The starting design is a nanobody (VHH) modelled against a META domain-containing protein from Demequina.

Target sequence: MAVTTRWIAASAAGLVLMMSGCSSSTAPDPVGTWGAADNANPQLILSSDGTVTGTDGCNTLNGNWTLEGDTVEFGPFASTRMACPDVDTWLANAVSATIDFDAMHLMDSTGAQLGTLDKQES

Starting design: QVQLQESGGGLVQPGGSLRLSCSASGSTSSISSMGWYRQALGKQRELVANIFRSGIAIYIDSVKGRFTISRDNAKNMVYLQMNSLKPEDTAVYFCNAFVPSRGGRGPGDNYWGQGTQVTVSS

This is the structural model for those sequences.
């Protein structure tokens, strides 16, 4: 009568593992392409080897990234030096970012936001 | 346009607590994040905590575990609960809201409150 009937109920206790034993919250994954691949659109491509390539809409950007806690930190960008008077090159000023699901929020050296890049499908 | 109104600053002893509040009004549906920045006398303004519309929050290392940011999206409110306050937390605290650019190409806009003084002194 006891456990055998419960059962079933006892196996339901294993369900707790599924609810609580689900994957713990995972660290953000900065690897990927951020920003549309259109002319004049800003874009960053973060690689698993810690490199960053991309464009601020005018110039090519190259650098490195590391993950410090929940914040992506960029090394200084090396960039080409074309003049594009009609393009706001705000992305070149980014020093860090926060990954918010499919959005990368870019910040300047004071932590103030510069803009947001959406993750692209691979 | 977005207008921000802070409240909750004051004088408190080391180890004490304060709760800052900020209300946003105006074109609030376009706000993607709200946050708190601080400026100590003779220093640059720095991020303290930021919270995105998704609920993701970021903190600088010096306040992790002591400060908690939260938001009420329906009321366009952001709060900063400051516990275990230290003299080095003394600063003017500014509420911030960020509005992304229309179309996503350009930089977004940062909006700032007038600031509220927090003084931690024995």
């Amino acid at each position: 009568m006891a456990v055998t009937t419960r059962w079933i109920a006892a196996s339901a206790a294993g369900l707790v593992l599924m609810m609580s034993g689900c994957s713990s919250s995972t660290a953000p994954d900065p690897v990927g392409t951020w920003g549309a691949a259109d002319n004049a659109n800003p874009q960053l491509i973060l690689s698993s080897d810690g490199t960053v390539t991309g464009t601020d809409g005018c110039n090519t950007l190259n650098g490195n990234w590391t993950l410090e806690g929940d914040t992506v930190e960029f090394g200084p960008f090396a960039s080409t030096r074309m003049a594009c008077p009609d393009v706001d090159t705000w992305l070149a000023n980014a020093v860090s970012a926060t990954i918010d699901f499919d959005a990368m929020h870019l910040m300047d050296s004071t932590g103030a936001q510069l803009g947001t890049l959406d993750k692209q499908e691979s | 346009q977005v207008q921000l109104q802070e409240s909750g600053g004051g004088l408190v002893q080391p180890g004490g607590s304060l709760r800052l509040s900020c209300s946003a009004s105006g074109s609030t549906s376009s706000i993607s994040s709200m946050g708190w920045y601080r400026q100590a006398l003779g220093k640059q303004r720095e991020l303290v905590a930021n919270i995105f519309r998704s609920g993701i929050a970021i903190y600088i290392d010096s306040v992790k575990g002591r400060f908690t940011i939260s938001r009420d999206n329906a009321k366009n409110m952001v709060y900063l609960q400051m516990n275990s306050l230290k003299p080095e937390d003394t600063a003017v605290y500014f509420c911030n809201a960020f509005v992304p650019s229309r179309g996503g190409r350009g930089p977004g806009d940062n909006y700032w409150g007038q600031g509220t003084q927090v003084t931690v002194s024995s």

Residues are numbered sequentially along each chain, without an antibody numbering scheme. The binder's CDR2 lies over target Thr98, Asp100 and His105, while framework residues Tyr37 and Leu47 hold the target loop from Thr110 to Ala112. Ser33 in CDR1 hydrogen bonds to target Gln113, and CDR3 runs along the following strand toward target Trp90 and Asn41. All structures and outcomes here are computed predictions, untested by experiment.

The mutant with phenylalanine 52 to asparagine is predicted to bind far more loosely than the starting design. Phe52, in CDR2, rests against target Thr98 and His105, whereas the mutant finds no reliable placement. A small polar amide probably cannot replace the ring's broad nonpolar surface. Phe52 stays.

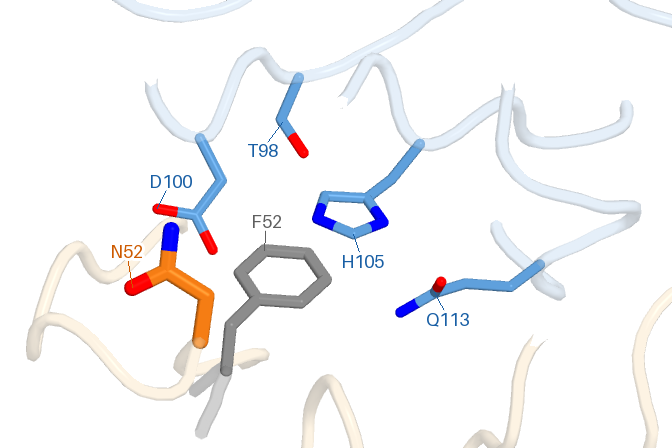
Phenylalanine 52 to asparagine near target Thr98, Asp100, His105 and Gln113, with the old side chain gray, the new one orange and target residues blue. Only one of the repeated predictions is pictured each time, with dashes for its possible hydrogen bonds; the text counts only contacts that most of the models share.

Proline 107 to glycine reads as a gain in predicted affinity. The CDR3 proline leans on target Asp88 and Trp90, while glycine only grazes Trp90, Leu114 and Gly115. However, binder Gly106 gains a backbone hydrogen bond with target Thr116, and binder Arg105 trades its packing on target Asn41 for packing and a hydrogen bond at Ala40. Removing the rigid ring may let the loop settle along the target strand. This mutant becomes the running best.

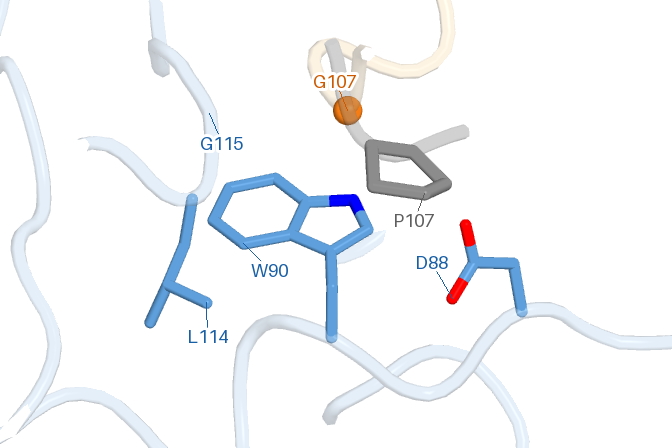
Proline 107 to glycine near target Asp88, Trp90, Leu114 and Gly115.

With phenylalanine 52 to proline installed, the design is expected to be a far inferior binder. Phe52 contacts target His105 in the running best, but the mutant has no dependable binding position. Proline lacks the aromatic ring's reach and may also distort CDR2. The swap is dropped.

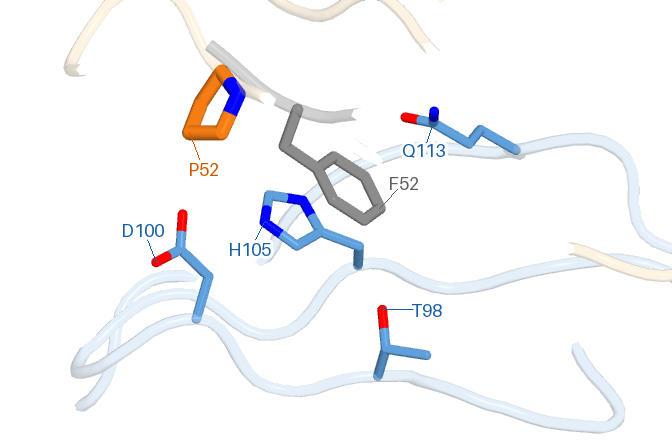
Phenylalanine 52 to proline near target Thr98, Asp100, His105 and Gln113.

With isoleucine 56 to threonine in place, predicted binding stays about level. Both side chains sit against target Asp100 from CDR2, and threonine adds a hydrogen bond to it. That bond may only repay the cost of taking water away from the polar groups. The running best keeps Ile56.

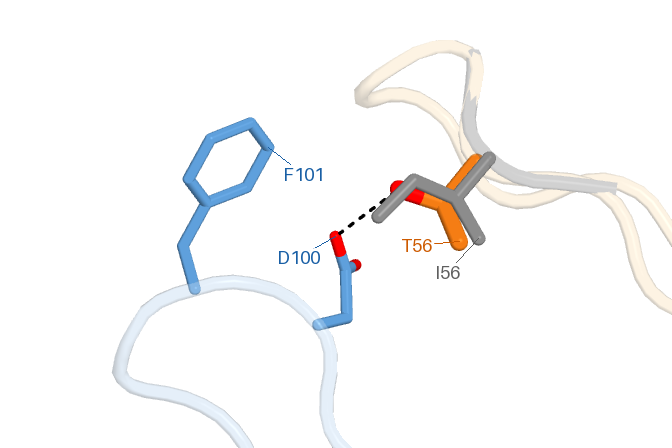
Isoleucine 56 to threonine near target Asp100 and Phe101.

The effect of arginine 105 to serine on computed binding, judged against the running best, is an improvement. The CDR3 arginine hydrogen bonds to target Asn41 and the Ala40 backbone. Serine instead nestles against target Leu117 and hydrogen bonds to the Asp118 backbone, apparently extending the loop's hold along the strand. Elsewhere, binder Arg102 takes up a hydrogen bond to target Asn41, and binder Ser54 meets target Phe101. Ser105 joins Gly107 in the running best.

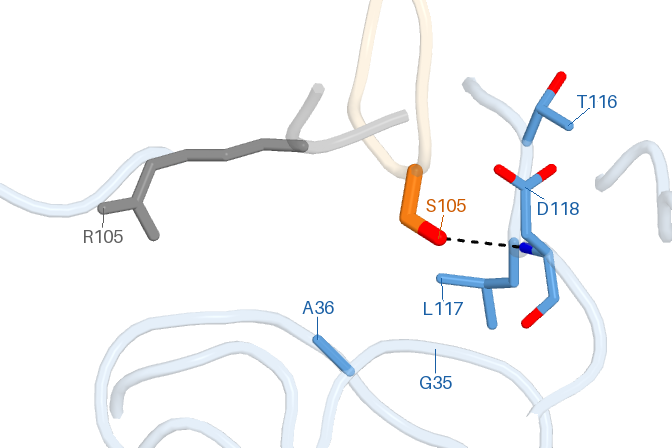
Arginine 105 to serine near target Thr116, Leu117 and Asp118, with the old binder laid onto the new pose.

The mutant with serine 105 to alanine is predicted to bind more loosely. The contacts with target Leu117 and Asp118 disappear, leaving alanine to brush Asn41, Pro42 and Trp90, and binder Arg102 loses its bond to Asn41. Since alanine is serine without the hydroxyl, small size alone seems insufficient here. Ser105 is retained.

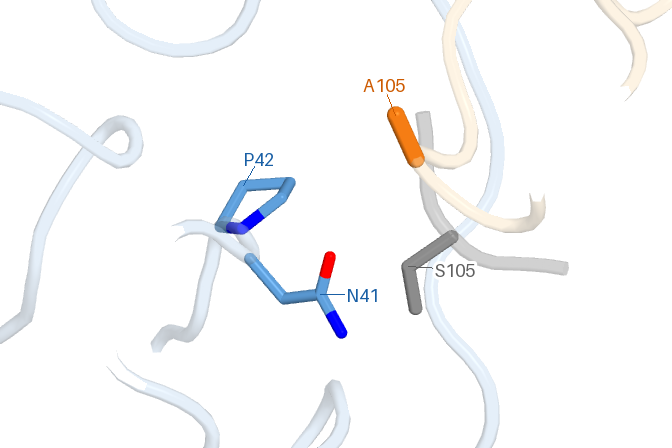
Serine 105 to alanine near target Asn41 and Pro42, with the old binder laid onto the new pose.

Asparagine 50 to tyrosine reads as a loss in predicted affinity. The CDR2 asparagine hardly reaches target Gln113, and tyrosine forms a hydrogen bond to it. Yet binder Ser105 leaves target Leu117 and Asp118, and binder Arg102 lets go of target Asn41. The larger ring may shift the binder enough to cost more at CDR3 than it gains locally. Asn50 stays.

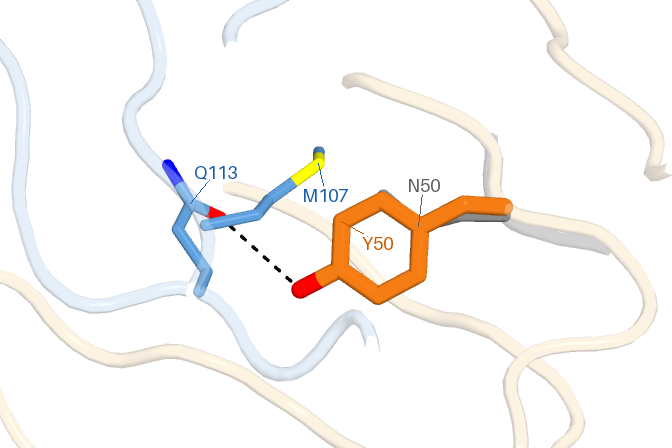
Asparagine 50 to tyrosine near target Met107 and Gln113.

With serine 54 to arginine installed, the design is expected to be an inferior binder. Ser54, in CDR2, hydrogen bonds to target Asp100 and touches Phe101. Arginine keeps the Phe101 contact but exchanges the hydrogen bond for a salt bridge with target Asp102, while the bond from binder Arg102 to target Asn41 is lost. A long, flexible side chain may be a poorer anchor than a short hydroxyl, even with a matching charge. The swap is set aside.

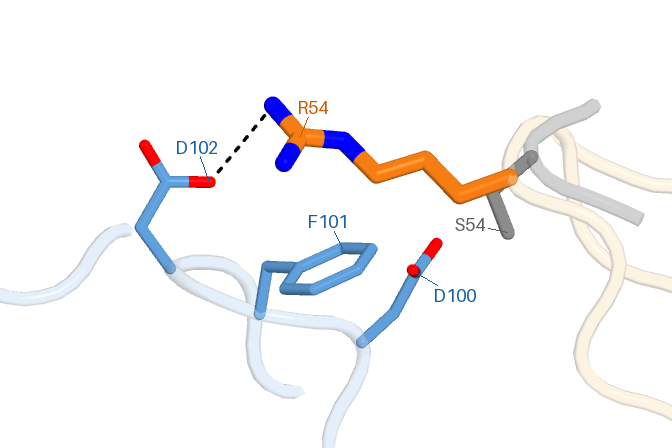
Serine 54 to arginine near target Asp100, Phe101 and Asp102.

With phenylalanine 52 to aspartate in place, predicted binding falls steeply. The ring's packing on target Thr98 and His105 gives way to a complex that cannot be modelled with confidence. A negative charge near target Asp100 may be unwelcome, but neutral asparagine and proline also fare badly, so the missing ring is the likelier common cause. Phe52 remains.

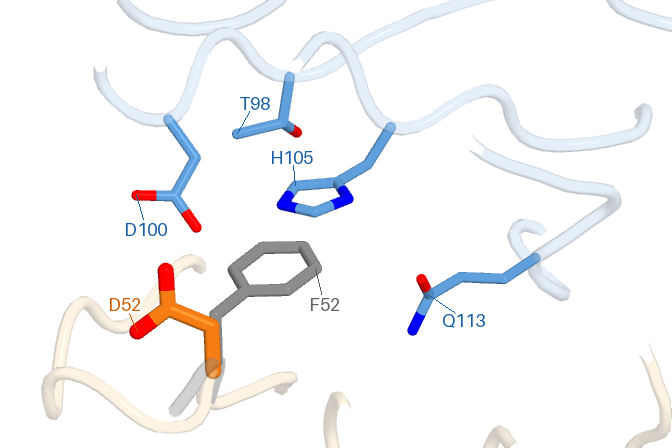
Phenylalanine 52 to aspartate, laid onto the earlier design's pose near target Thr98, Asp100, His105 and Gln113.

The effect of glycine 108 to tyrosine on computed binding is a large reduction. Gly108, in CDR3, makes a backbone hydrogen bond with target Leu114, and the mutant has no trustworthy pose. Such close pairing may leave no room for a ring, or may need a backbone shape that glycine adopts most easily. Gly108 is kept.

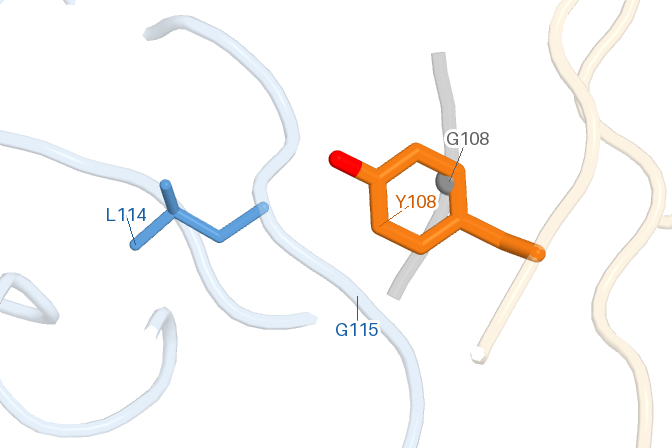
Glycine 108 to tyrosine near target Leu114 and Gly115.

The mutant with phenylalanine 98 to isoleucine is predicted to bind far more loosely. Phe98, in CDR3, covers target Gln113, Leu114 and Gly115, while with isoleucine the binder's position becomes uncertain. Target Gly115 has no side chain, so the strand probably offers a flat surface better suited to a ring than to a branched chain. The running best is unchanged.

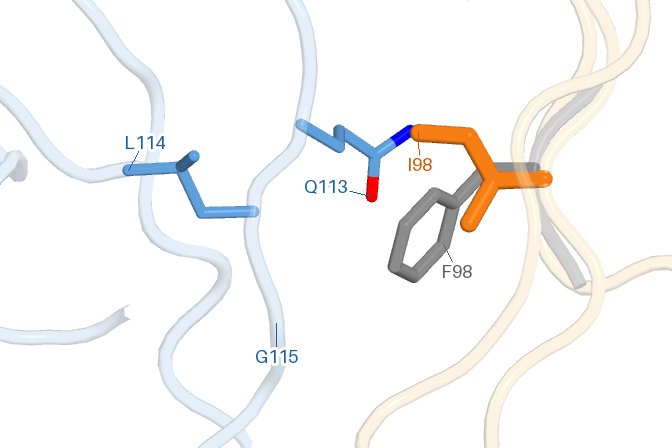
Phenylalanine 98 to isoleucine, laid onto the earlier design's pose near target Gln113, Leu114 and Gly115.

Glycine 106 to tyrosine reads as a loss in predicted affinity. Tyrosine preserves this CDR3 position's backbone hydrogen bond with target Thr116 and adds packing on target Asn41 and Pro42. However, binder Arg102 no longer bonds to Asn41, nor binder Ser105 to target Asp118, suggesting that the ring displaces neighboring parts of the loop. Gly106 stays.

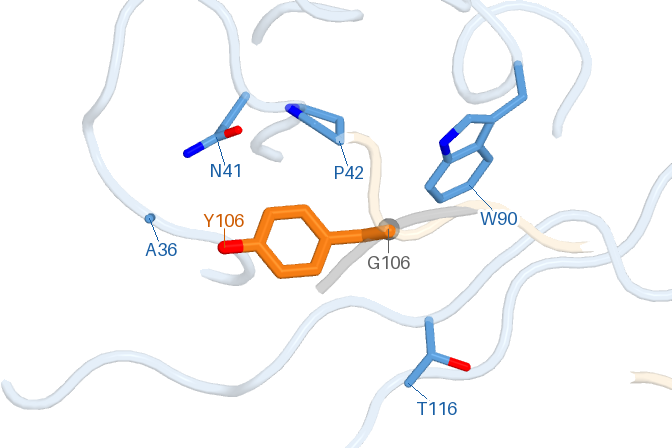
Glycine 106 to tyrosine near target Asn41, Pro42, Trp90 and Thr116.

With alanine 57 to isoleucine installed, the design is expected to be a superior binder. Neither side chain at this CDR2 position makes lasting contact with the target. Binder Phe52 exchanges contact with target Thr98 for Gln113, while binder Ser54 leaves target Phe101 and binder Arg102 loses its bond to target Asn41. These contacts do not explain the gain, though an effect on the shape of CDR2 is possible. The gain does suggest that the Arg102 bond is dispensable. Ile57 is carried into the running best.

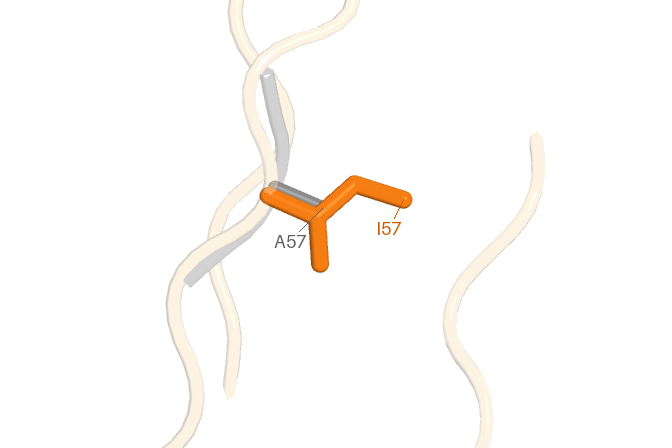
Alanine 57 to isoleucine, with no target residue close enough to be drawn.

With glycine 107 to phenylalanine in place, predicted binding falls sharply. Where glycine only skims the target, the ring presses against Asp88 and Trp90, as the original proline does, and binder Phe52 regains target Thr98. The extra contact brings no benefit, perhaps because bulk here hinders the close fit of CDR3. Gly107 is retained.

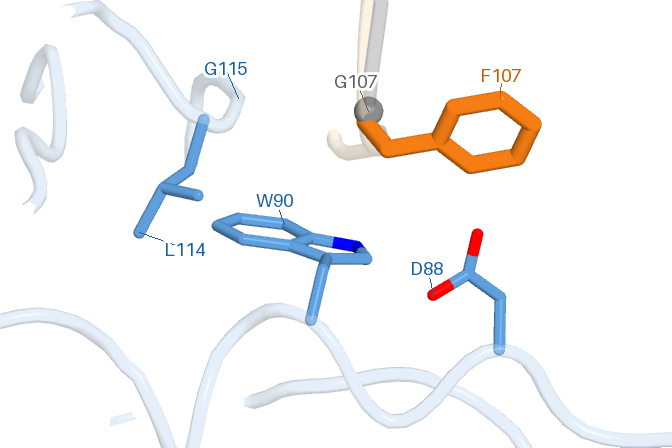
Glycine 107 to phenylalanine near target Asp88, Trp90, Leu114 and Gly115.

The effect of serine 33 to asparagine on computed binding is a reduction. Both CDR1 side chains hydrogen bond to target Gln113, but with asparagine, binder Phe52 no longer touches that glutamine. The larger amide may disturb the arrangement around it. Ser33 remains.

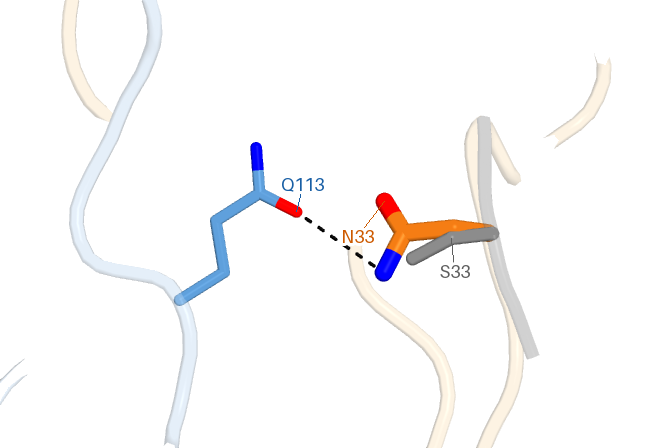
Serine 33 to asparagine near target Gln113.

The mutant with glycine 107 to leucine is predicted to bind more loosely. Leucine lies against target Trp90, which glycine scarcely meets, but binder Phe98 loses contact with target Gly115. Together with proline and phenylalanine, this suggests that a sizeable side chain here interferes with CDR3 seating on the strand. The swap is not kept.

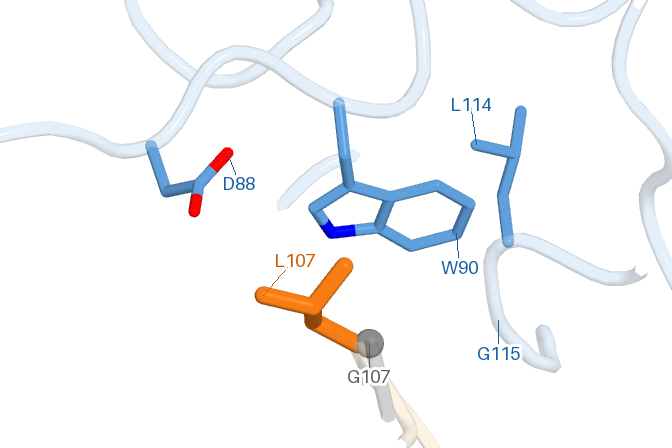
Glycine 107 to leucine near target Asp88, Trp90, Leu114 and Gly115.

The best design overall carries proline 107 to glycine, arginine 105 to serine and alanine 57 to isoleucine. It is predicted to bind far better than the starting design, with a confidently modelled interface.

Final design: QVQLQESGGGLVQPGGSLRLSCSASGSTSSISSMGWYRQALGKQRELVANIFRSGIIIYIDSVKGRFTISRDNAKNMVYLQMNSLKPEDTAVYFCNAFVPSRGGSGGGDNYWGQGTQVTVSS

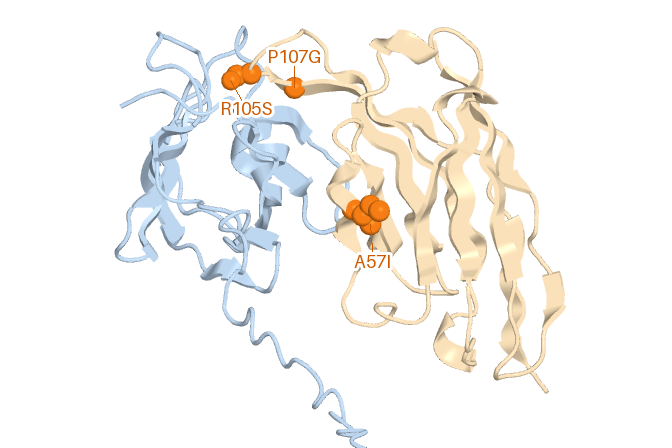
The whole final complex, with the target pale blue, the binder pale orange and the side chains that differ from the start as orange spheres.

For this target, the predictions favor a binder that follows the stretch from Thr110 to Asp118 closely, largely through hydrogen bonds to its backbone. Binder Tyr37, Leu47 and Asn110 contribute there, although no swap tests them. In CDR3, glycines at 106 and 108 pair with target Thr116 and Leu114, glycine is the preferred residue between them, and serine at 105 supplies a small hydroxyl near target Asp118. Aromatic rings are favored at binder position 52, against target His105 and Gln113, and at 98, over target Gln113 to Gly115. Short serines suit binder positions 33 and 54, facing target Gln113 and Asp100. Position 56 accepts isoleucine or threonine, and 57 prefers isoleucine to alanine without direct contact. The predictions disfavor removing either phenylalanine, adding bulk at binder positions 106 to 108, and enlarging positions 33, 50 or 54, even when the larger side chain offers a hydrogen bond or salt bridge.